The antibody covers a largely helical patch on the phosphopantetheine-binding protein of Kribbella flavida, where methionines and other nonpolar side chains lie among a few polar and charged groups.

Target: MEHLQQTWPDAFEETVRSLLPAYPAQQPLPPDASFRSVGLDSLGIMTLVMRLQQRFAVRFPPAVVAIANFETPAAAWRTVSAALDDNS

Starting Fv: VH: EVQLVQSGPEVKKPGASIKVSCRASGYTFTSHAITWVRQAPGQGLEWMGWIIPRYGTTNSAQKFQGRVTMTTDTSTSTAYMEVRSLRSDDTAVYYCARMSLIFPTSSDDDYWGQGTLVTVSS VL: DIVMTQSPLSLPVTLGQPASISCRSSRGILNSDGNNLLNWFQQRPGQSPRRLIHNASNRDSGVPDRFSGSGSRTDFTLKISRVEAEDVGVYYCMQDYAFPFTFGQGTKVEIK

Folding the sequences together gives this model.
């Protein structure tokens, strides 16, 4: 891929949407909007971090587990993607 | 009114385990995380971890991973924190707390249990 | 882990005078919406802790307005504009920016 990856795999989308049951299934997740603006509260973001580690079989180092790295769909996917590259 | 009521004080020998309970009332138990904090005699507060009853997810400080298990029973609105392989330096008051973190609303006050003194005698 | 460093660790104060407690984080704790994820707690003698301030400067419900928080990025301050006898206790800063969340060492405020 020659460009910045702008989409994420279904596994990521499913994990995020499992924490947004009221968000319309037909509406796309805006990559740069805060998770709060689409209905994800603090408990959801804290859980998202843990579930992404589990789903993708990655461990985020302490410097990466800042909440700011998981505030938007794009930021969260970049964080997961970087962790996947480190595991290779 | 929101209340967190903890189990009573305990004296344990090194190598034993302790399970502290924290019964919540006065709010919807799944609406908030339960945080565990300890305080050794004459010392400051030490964050142990949190559990989110809504999702069953936990996080604990690395110091406690492998020895600490946090659970909840939503049918009784009760959180539990177990410390295994107790050492004398685990002597502390253990608190549970309900607090809103990261994005608190202006109406979300914190509430703390009364503390549970655990004494590990050598 | 983010280290939270308080100063002073002991603060003798005179009733009716101002008091100031510093807290420094080992890295910036500003989130993308412009909030510094810093909390201040009070623990009166023999009592459980109570949060006074969230997001560096926002007072929790029922906290007297003599308590104010300020600062940004790494340097934060809790001020008591006029110390009262009930303000005796230990004050802790805490960050909720990155796991694990961490407390400062505490600052003991006592009347001299």
């Amino acid at each position: 891929m020659e460009h910045l990856q702008q989409t994420w795999p279904d596994a990521f989308e499913e994990t995020v949407r499992s924490l947004l049951p009221a968000y319309p299934a037909q509406q796309p997740l805006p990559p740069d909007a805060s998770f709060r603006s689409v209905g994800l509260d603090s408990l959801g973001i804290m859980t998202l971090v843990m579930r992404l580690q589990q789903r993708f079989a990655v461990r985020f180092p302490p410097a990466v587990v800042a909440i700011a790295n998981f505030e938007t769909p794009a930021a969260a996917w970049r964080t997961v993607s970087a962790a996947l590259d480190d595991n290779s | 009114e929101v209340q967190l009521v903890q189990s009573g004080p305990e004296v344990k020998k090194p190598g034993a385990s302790i399970k502290v309970s924290c019964r919540a009332s006065g709010y919807t138990f799944t609406s908030h995380a339960i945080t565990w904090v300890r305080q050794a005699p004459g010392q400051g507060l030490e964050w142990m971890g949190w559990i989110i009853p809504r999702y069953g997810t936990t996080n604990s400080a690395q110091k406690f991973q492998g020895r600490v298990t946090m659970t909840t029973d939503t049918s009784t609105s009760t959180a539990y924190m177990e410390v295994r392989s107790l050492r004398s330096d685990d002597t502390a008051v253990y608190y549970c707390a309900r607090m809103s973190l990261i994005f608190p609303t202006s109406s979300d006050d914190d509430y703390w249990g009364q503390g549970t003194l655990v004494t590990v005698s050598s | 882990d983010i280290v939270m460093t308080q100063s002073p660790l002991s603060l003798p104060v005179t009733l009716g005078q101002p008091a100031s407690i510093s807290c420094r984080s080992s890295r910036g704790i500003l989130n993308s919406d412009g909030n510094n994820l810093l909390n201040w707690f009070q623990q009166r003698p023999g009592q459980s802790p109570r949060r006074l301030i969230h997001n560096a400067s926002n007072r929790d419900s029922g906290v007297p307005d003599r308590f104010s928080g300020s600062g940004s990025r790494t340097d934060f301050t809790l001020k008591i504009s006029r110390v009262e006898a009930e303000d005796v206790g230990v004050y802790y800063c805490m960050q909720d920016y990155a796991f694990p969340f961490t407390f400062g060492q505490g600052t003991k405020v006592e009347i001299k």

All structures and outcomes here are computed predictions, plausible but untested by experiment. Binder residues carry HC or LC, for heavy or light chain, and unprefixed residues are the target's. Numbering is sequential along each chain.

At the start, HC W50, HC I52 and HC I102 gather around target M46, while LC F99 lies across M46, V49, M50, V65 and I67. Salt bridges join HC R54 to D41 and LC D33 to R36. Each mutant is made from the current lead, initially this design.

## Mutant 1

What HC A33W/W50R with LC F99P does, basically, is sharply reduce predicted binding. No reliable pose emerges, so we reason from the old contacts. Arginine replaces the ring against M46 with a charge. Proline removes the broad nonpolar contact of LC F99 and, lacking an amide hydrogen, may disturb its backbone hydrogen bond with V65.

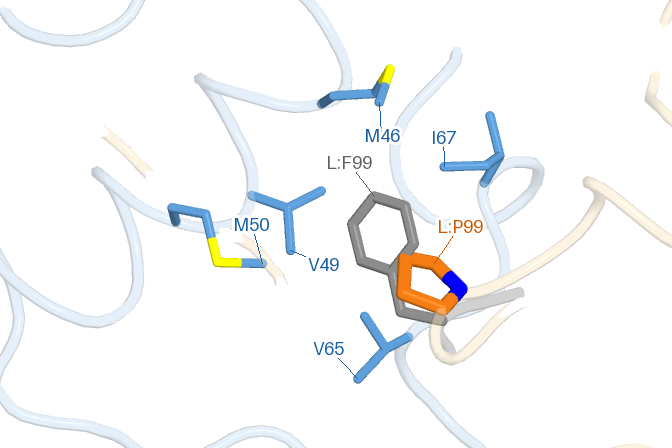
LC F99P overlaid on the earlier pose, with the old side chain gray, the new one orange, and target M46, V49, M50, V65 and I67 blue. The close-ups each come from a single predicted structure, whose polar contacts are dashed; only those that persist from model to model count as bonds in the text.

## Mutant 2

The thing to know about HC Y55V with LC A98L/F101W is that it greatly weakens the modelled interaction, leaving no trustworthy pose. HC Y55 rests against L19, L43 and T47, a span valine probably cannot cover. The larger LC side chains may also crowd A66 and M46.

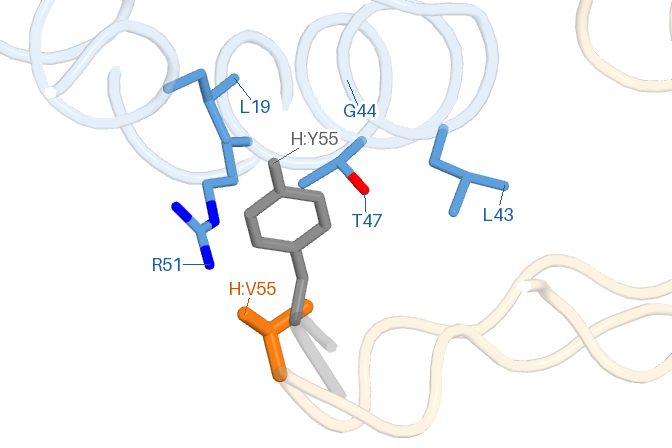
HC Y55V overlaid on the earlier pose, near target L19, L43 and T47.

## Mutant 3

When HC R54W/T58V/L101K is introduced into the current lead, predicted binding is much weakened. The antibody cannot be placed with confidence. Tryptophan cannot keep the salt bridge to D41, and lysine adds a charge where the HC L101 backbone bonds to S42. Either could contribute.

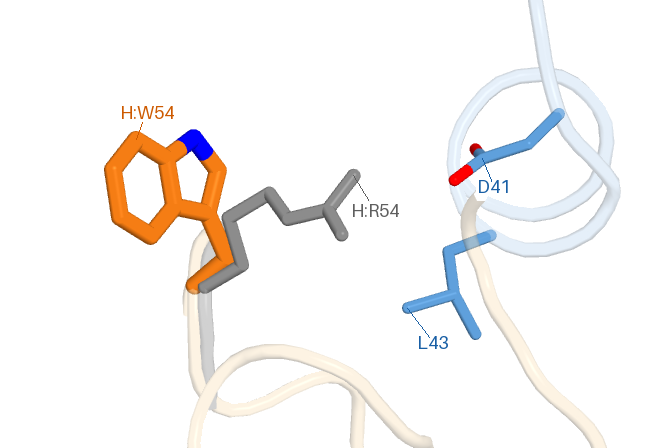
HC R54W overlaid on the earlier pose, beside target D41 and L43.

## Mutant 4

What HC Y55Q/N59Y with LC S32R does is cut expected binding severely. The pose is uncertain, but losing the HC Y55 ring is again a suspect. Bulkier residues also replace HC N59, against M50, and LC S32, which hydrogen-bonds to E71.

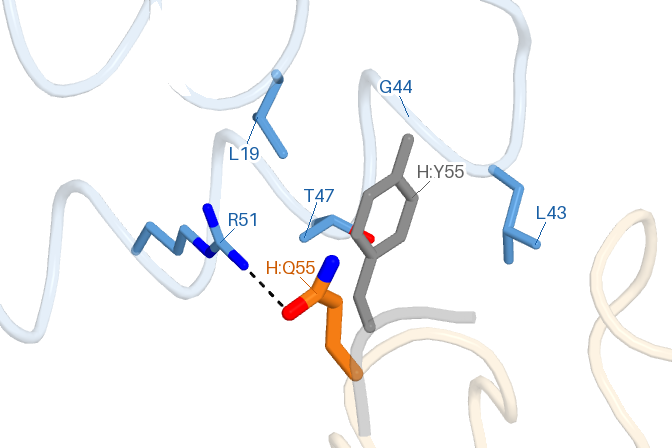
HC Y55Q with target L19, L43 and T47.

## Mutant 5

The thing to know about HC F103Y with LC D96H/A98V is that it weakens the predicted interaction greatly. HC F103 contacts R36, S42 and I45, whereas the tyrosine meets only I67 in a shifted pose. HC I52 and LC F99 both lose M46, and new hydrogen bonds to D41 and A63 apparently fail to compensate. The added hydroxyl may fit poorly, though it is not tested alone.

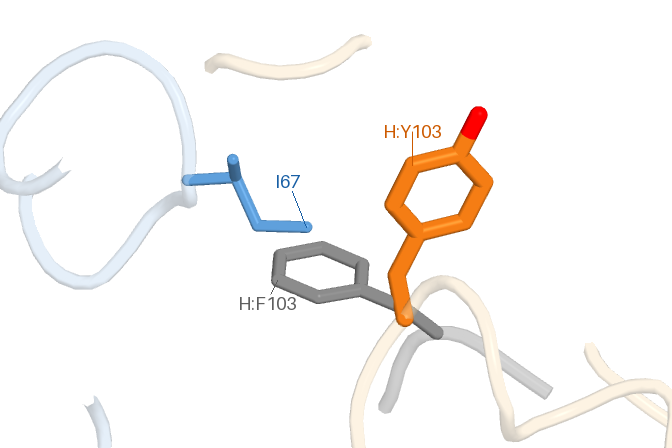
HC F103Y beside target I67, with the old binder overlaid on the new pose.

## Mutant 6

When HC L101Y/I102E/F103Y enters the current lead, modelled binding falls steeply and no dependable pose remains. HC I102 sits against M46 and I67, where glutamate would probably have to shed water without finding a positive partner. The recurring HC F103Y may add to the cost.

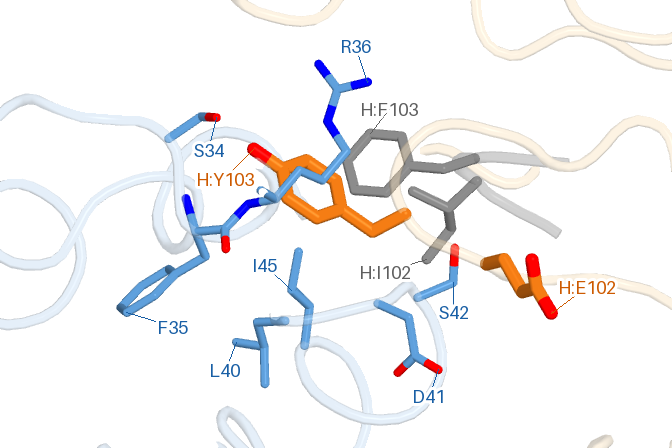
HC I102E/F103Y overlaid on the earlier pose, near target R36, S42 and I45.

## Mutant 7

What HC T30V/N59W with LC D33E does, basically, is reduce predicted binding. LC E33 preserves the salt bridge to R36, and HC W59 still touches M50. However, LC F99 loses V49 and M50, suggesting that the large tryptophan competes with it for room. The starting design remains the current lead.

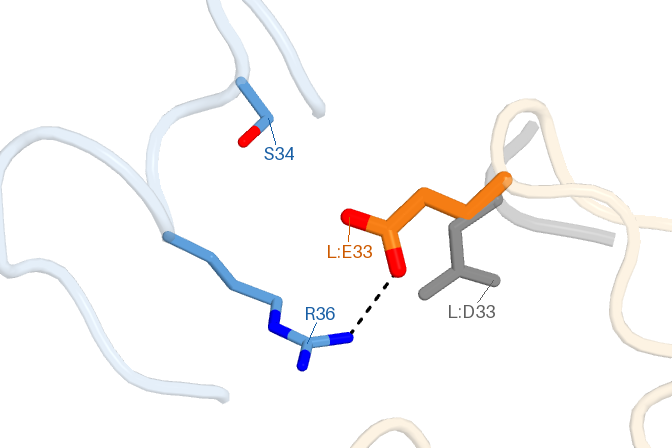
LC D33E with target S34 and R36.

## Mutant 8

The thing to know about HC A33L/R54K/P104A is that it strengthens the predicted interaction, so it becomes the current lead. Leucine reaches M46 where alanine only grazed L43, and lysine keeps the D41 salt bridge.

The pose shifts: HC F103 leaves R36 for M46 and V49, HC T57 gains M50, and HC I52 and HC I102 release M46. HC A104 has no lasting target contact, but removing proline may let its loop settle differently. No single edit can take the credit.

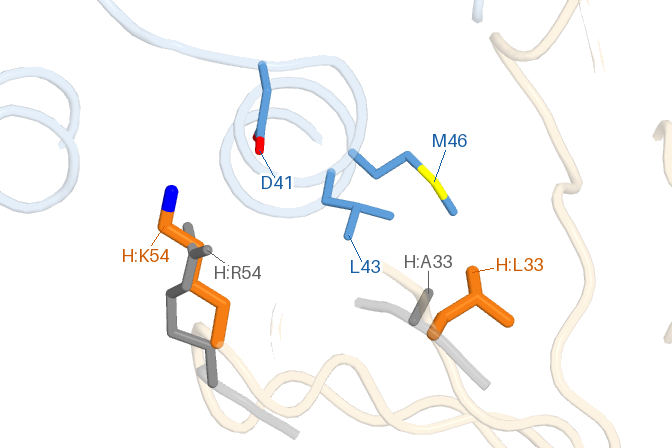
HC A33L/R54K with target D41, L43 and M46.

## Mutant 9

When HC I52L and LC R27Q/F99S are introduced, expected binding is greatly weakened. HC L52 still meets L43, and the LC edits remove only glancing contacts with P62 and M50. These small changes do not explain so large a loss.

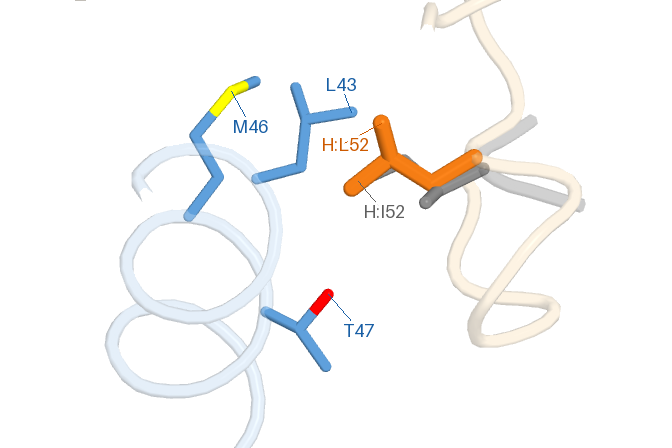
HC I52L with target L43, M46 and T47.

## Mutant 10

What HC L33E/N59A with LC D96N does is leave predicted binding about as it was, and the current lead stays. HC E33 gives up M46, HC A59 only brushes M50, and HC F103 loses V49. Perhaps in compensation, HC I52 and HC I102 regain M46, and the latter also reaches L43.

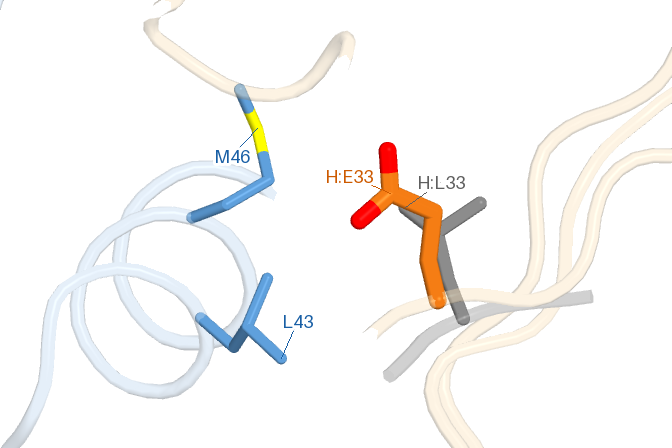
HC L33E with target L43 and M46.

## Mutant 11

The thing to know about HC N59A with LC D96N is that this pair strengthens the modelled interaction, and it is carried forward. Alanine largely withdraws from M50, while LC position 96 has no stable target contact before or after. HC I52 and HC I102 return to M46, which may outweigh lost contacts, including the D41 salt bridge. Comparison with mutant 10 implies that HC L33E is a cost in this background.

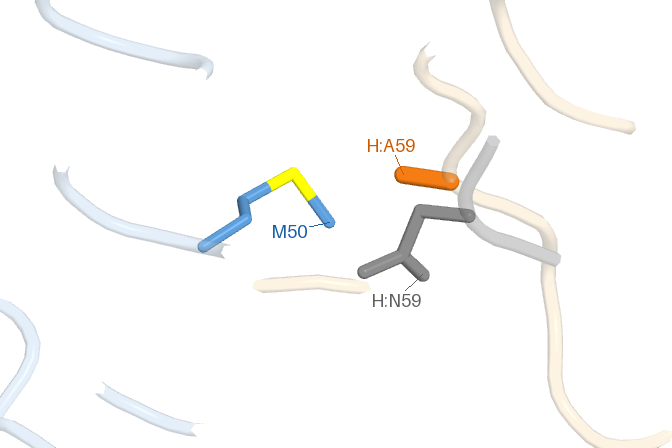
HC N59A beside target M50.

## Mutant 12

When HC W50D and LC N31D enter the current lead, predicted binding drops sharply, with no convincing pose. One aspartate replaces the ring against M46, and the other sits near A63, V65 and A66. Neither nonpolar side chains nor backbone carbonyls are likely to welcome a negative charge.

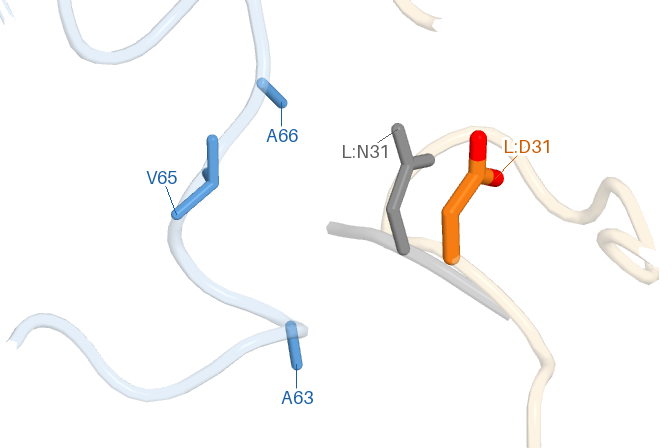
LC N31D with target A63, V65 and A66.

## Mutant 13

What HC L33E with LC S32N/F101Y does, basically, is boost predicted binding, making this the current lead. LC N32 keeps the backbone-to-backbone hydrogen bond with A63 and the bond to N69, trading a further A63 hydrogen bond for close packing. Elsewhere, HC K54 recovers its D41 salt bridge, HC Y55 bonds to D41, and LC D33 gains I67.

HC E33 merely skims L43 and LC Y101 has no persistent target contact. Given its earlier cost, HC L33E may simply be tolerated here.

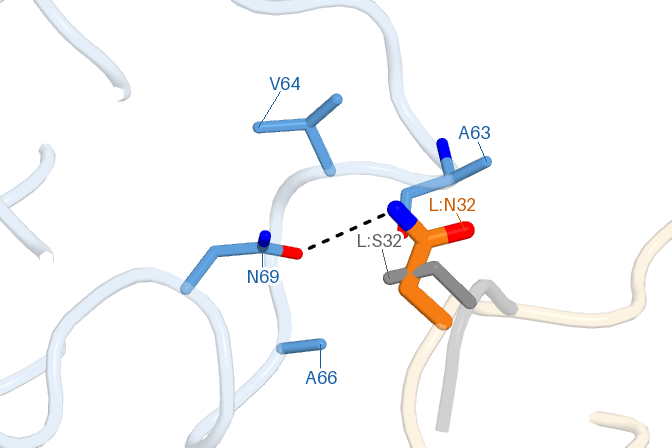
LC S32N with target A63, V64, A66 and N69.

## Mutant 14

The thing to know about LC R27Q/N31F/A98N is that it weakens the expected interaction. LC F31 touches A63, V65 and A66 but cannot reproduce asparagine's hydrogen bond to the V65 backbone. Neighbouring LC N32 loses N69 and rearranges its hold on A63. Extra nonpolar contact seems a poor exchange for well-placed hydrogen bonds.

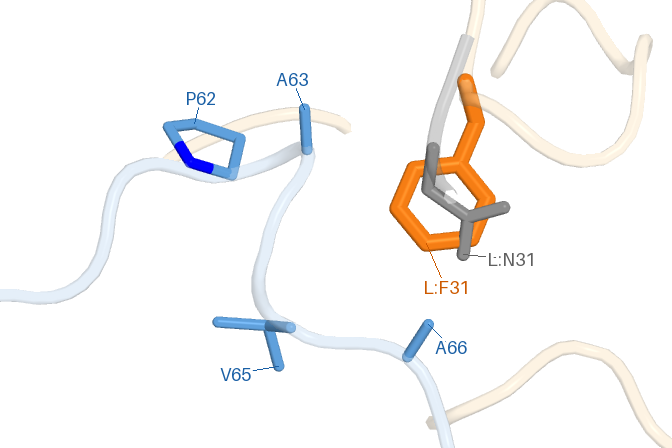
LC N31F with target P62, A63, V65 and A66.

## Mutant 15

When HC K54A/I102F/F103Y is introduced, modelled binding is weakened. Alanine forfeits the D41 salt bridge, while HC F102 retains L43 and M46. HC F103 nestles among S42, I45, M46, V65, A66 and I67, but tyrosine again keeps only I67, consistent with a site that resists burying a hydroxyl.

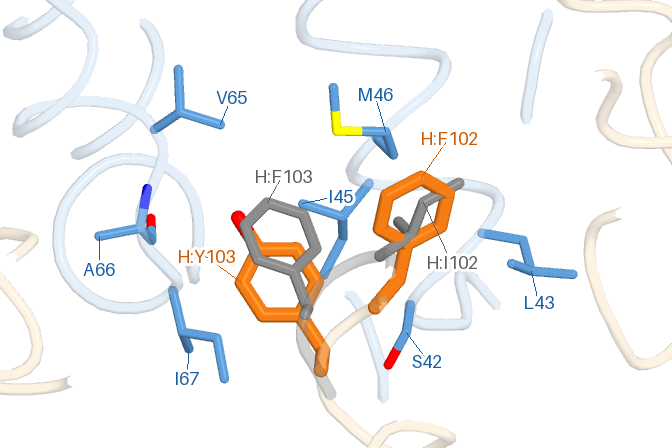
HC I102F/F103Y with target S42, L43, I45, M46 and I67.

## Mutant 16

What HC K54L with LC D33W/Y97F does is greatly reduce predicted binding. Each edit removes polar contacts: leucine loses the D41 salt bridge, tryptophan the hydrogen bonds to the I67 and A68 backbone, and phenylalanine the bond to the A63 backbone. Both rings still touch the target, so packing alone appears insufficient.

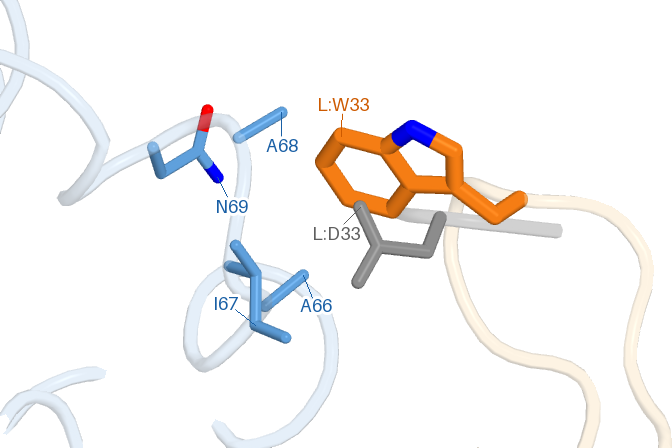
LC D33W with target A66, I67, A68 and N69.

## The resulting design

The best design is mutant 13, predicted to bind far better than the start, with a confidently modelled interface. It carries HC A33E/R54K/N59A/P104A and LC S32N/D96N/F101Y.

Final Fv: VH: EVQLVQSGPEVKKPGASIKVSCRASGYTFTSHEITWVRQAPGQGLEWMGWIIPKYGTTASAQKFQGRVTMTTDTSTSTAYMEVRSLRSDDTAVYYCARMSLIFATSSDDDYWGQGTLVTVSS VL: DIVMTQSPLSLPVTLGQPASISCRSSRGILNNDGNNLLNWFQQRPGQSPRRLIHNASNRDSGVPDRFSGSGSRTDFTLKISRVEAEDVGVYYCMQNYAFPYTFGQGTKVEIK

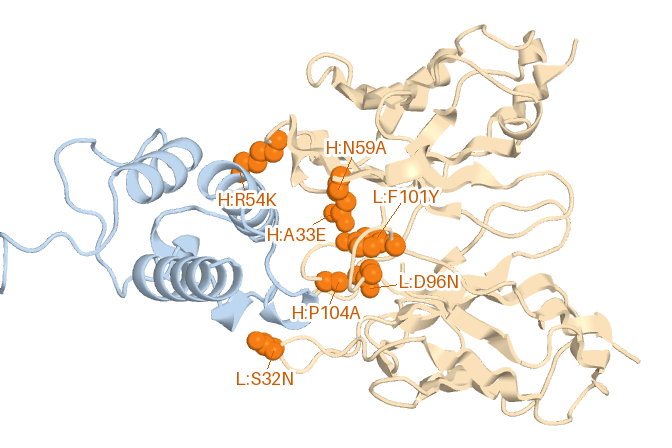
The whole final complex, with the target pale blue, the binder pale orange, and side chains that differ from the start as orange spheres.

## What this target wants

The predictions favor nonpolar cover over target L43, I45 and M46, supplied by HC W50, HC I52, HC Y55, HC I102 and HC F103, with HC T57 and LC F99 against M50. Beside M50, a small residue at HC 59 appears preferable to a ring. A positive side chain at HC 54 suits D41, although one improvement comes without that salt bridge.

Along target A63 to N69, the predictions favor hydrogen bonding, mostly to backbone, from compact polar residues at LC 31, LC 32 and LC 33 and tyrosine at LC 97. Because the edits come in groups, these preferences are inferences. They argue against charges at HC 50 or HC 102, tyrosine at HC 103, removing the rings at HC 55 or LC 99, and swapping the LC hydrogen-bonding groups for nonpolar bulk.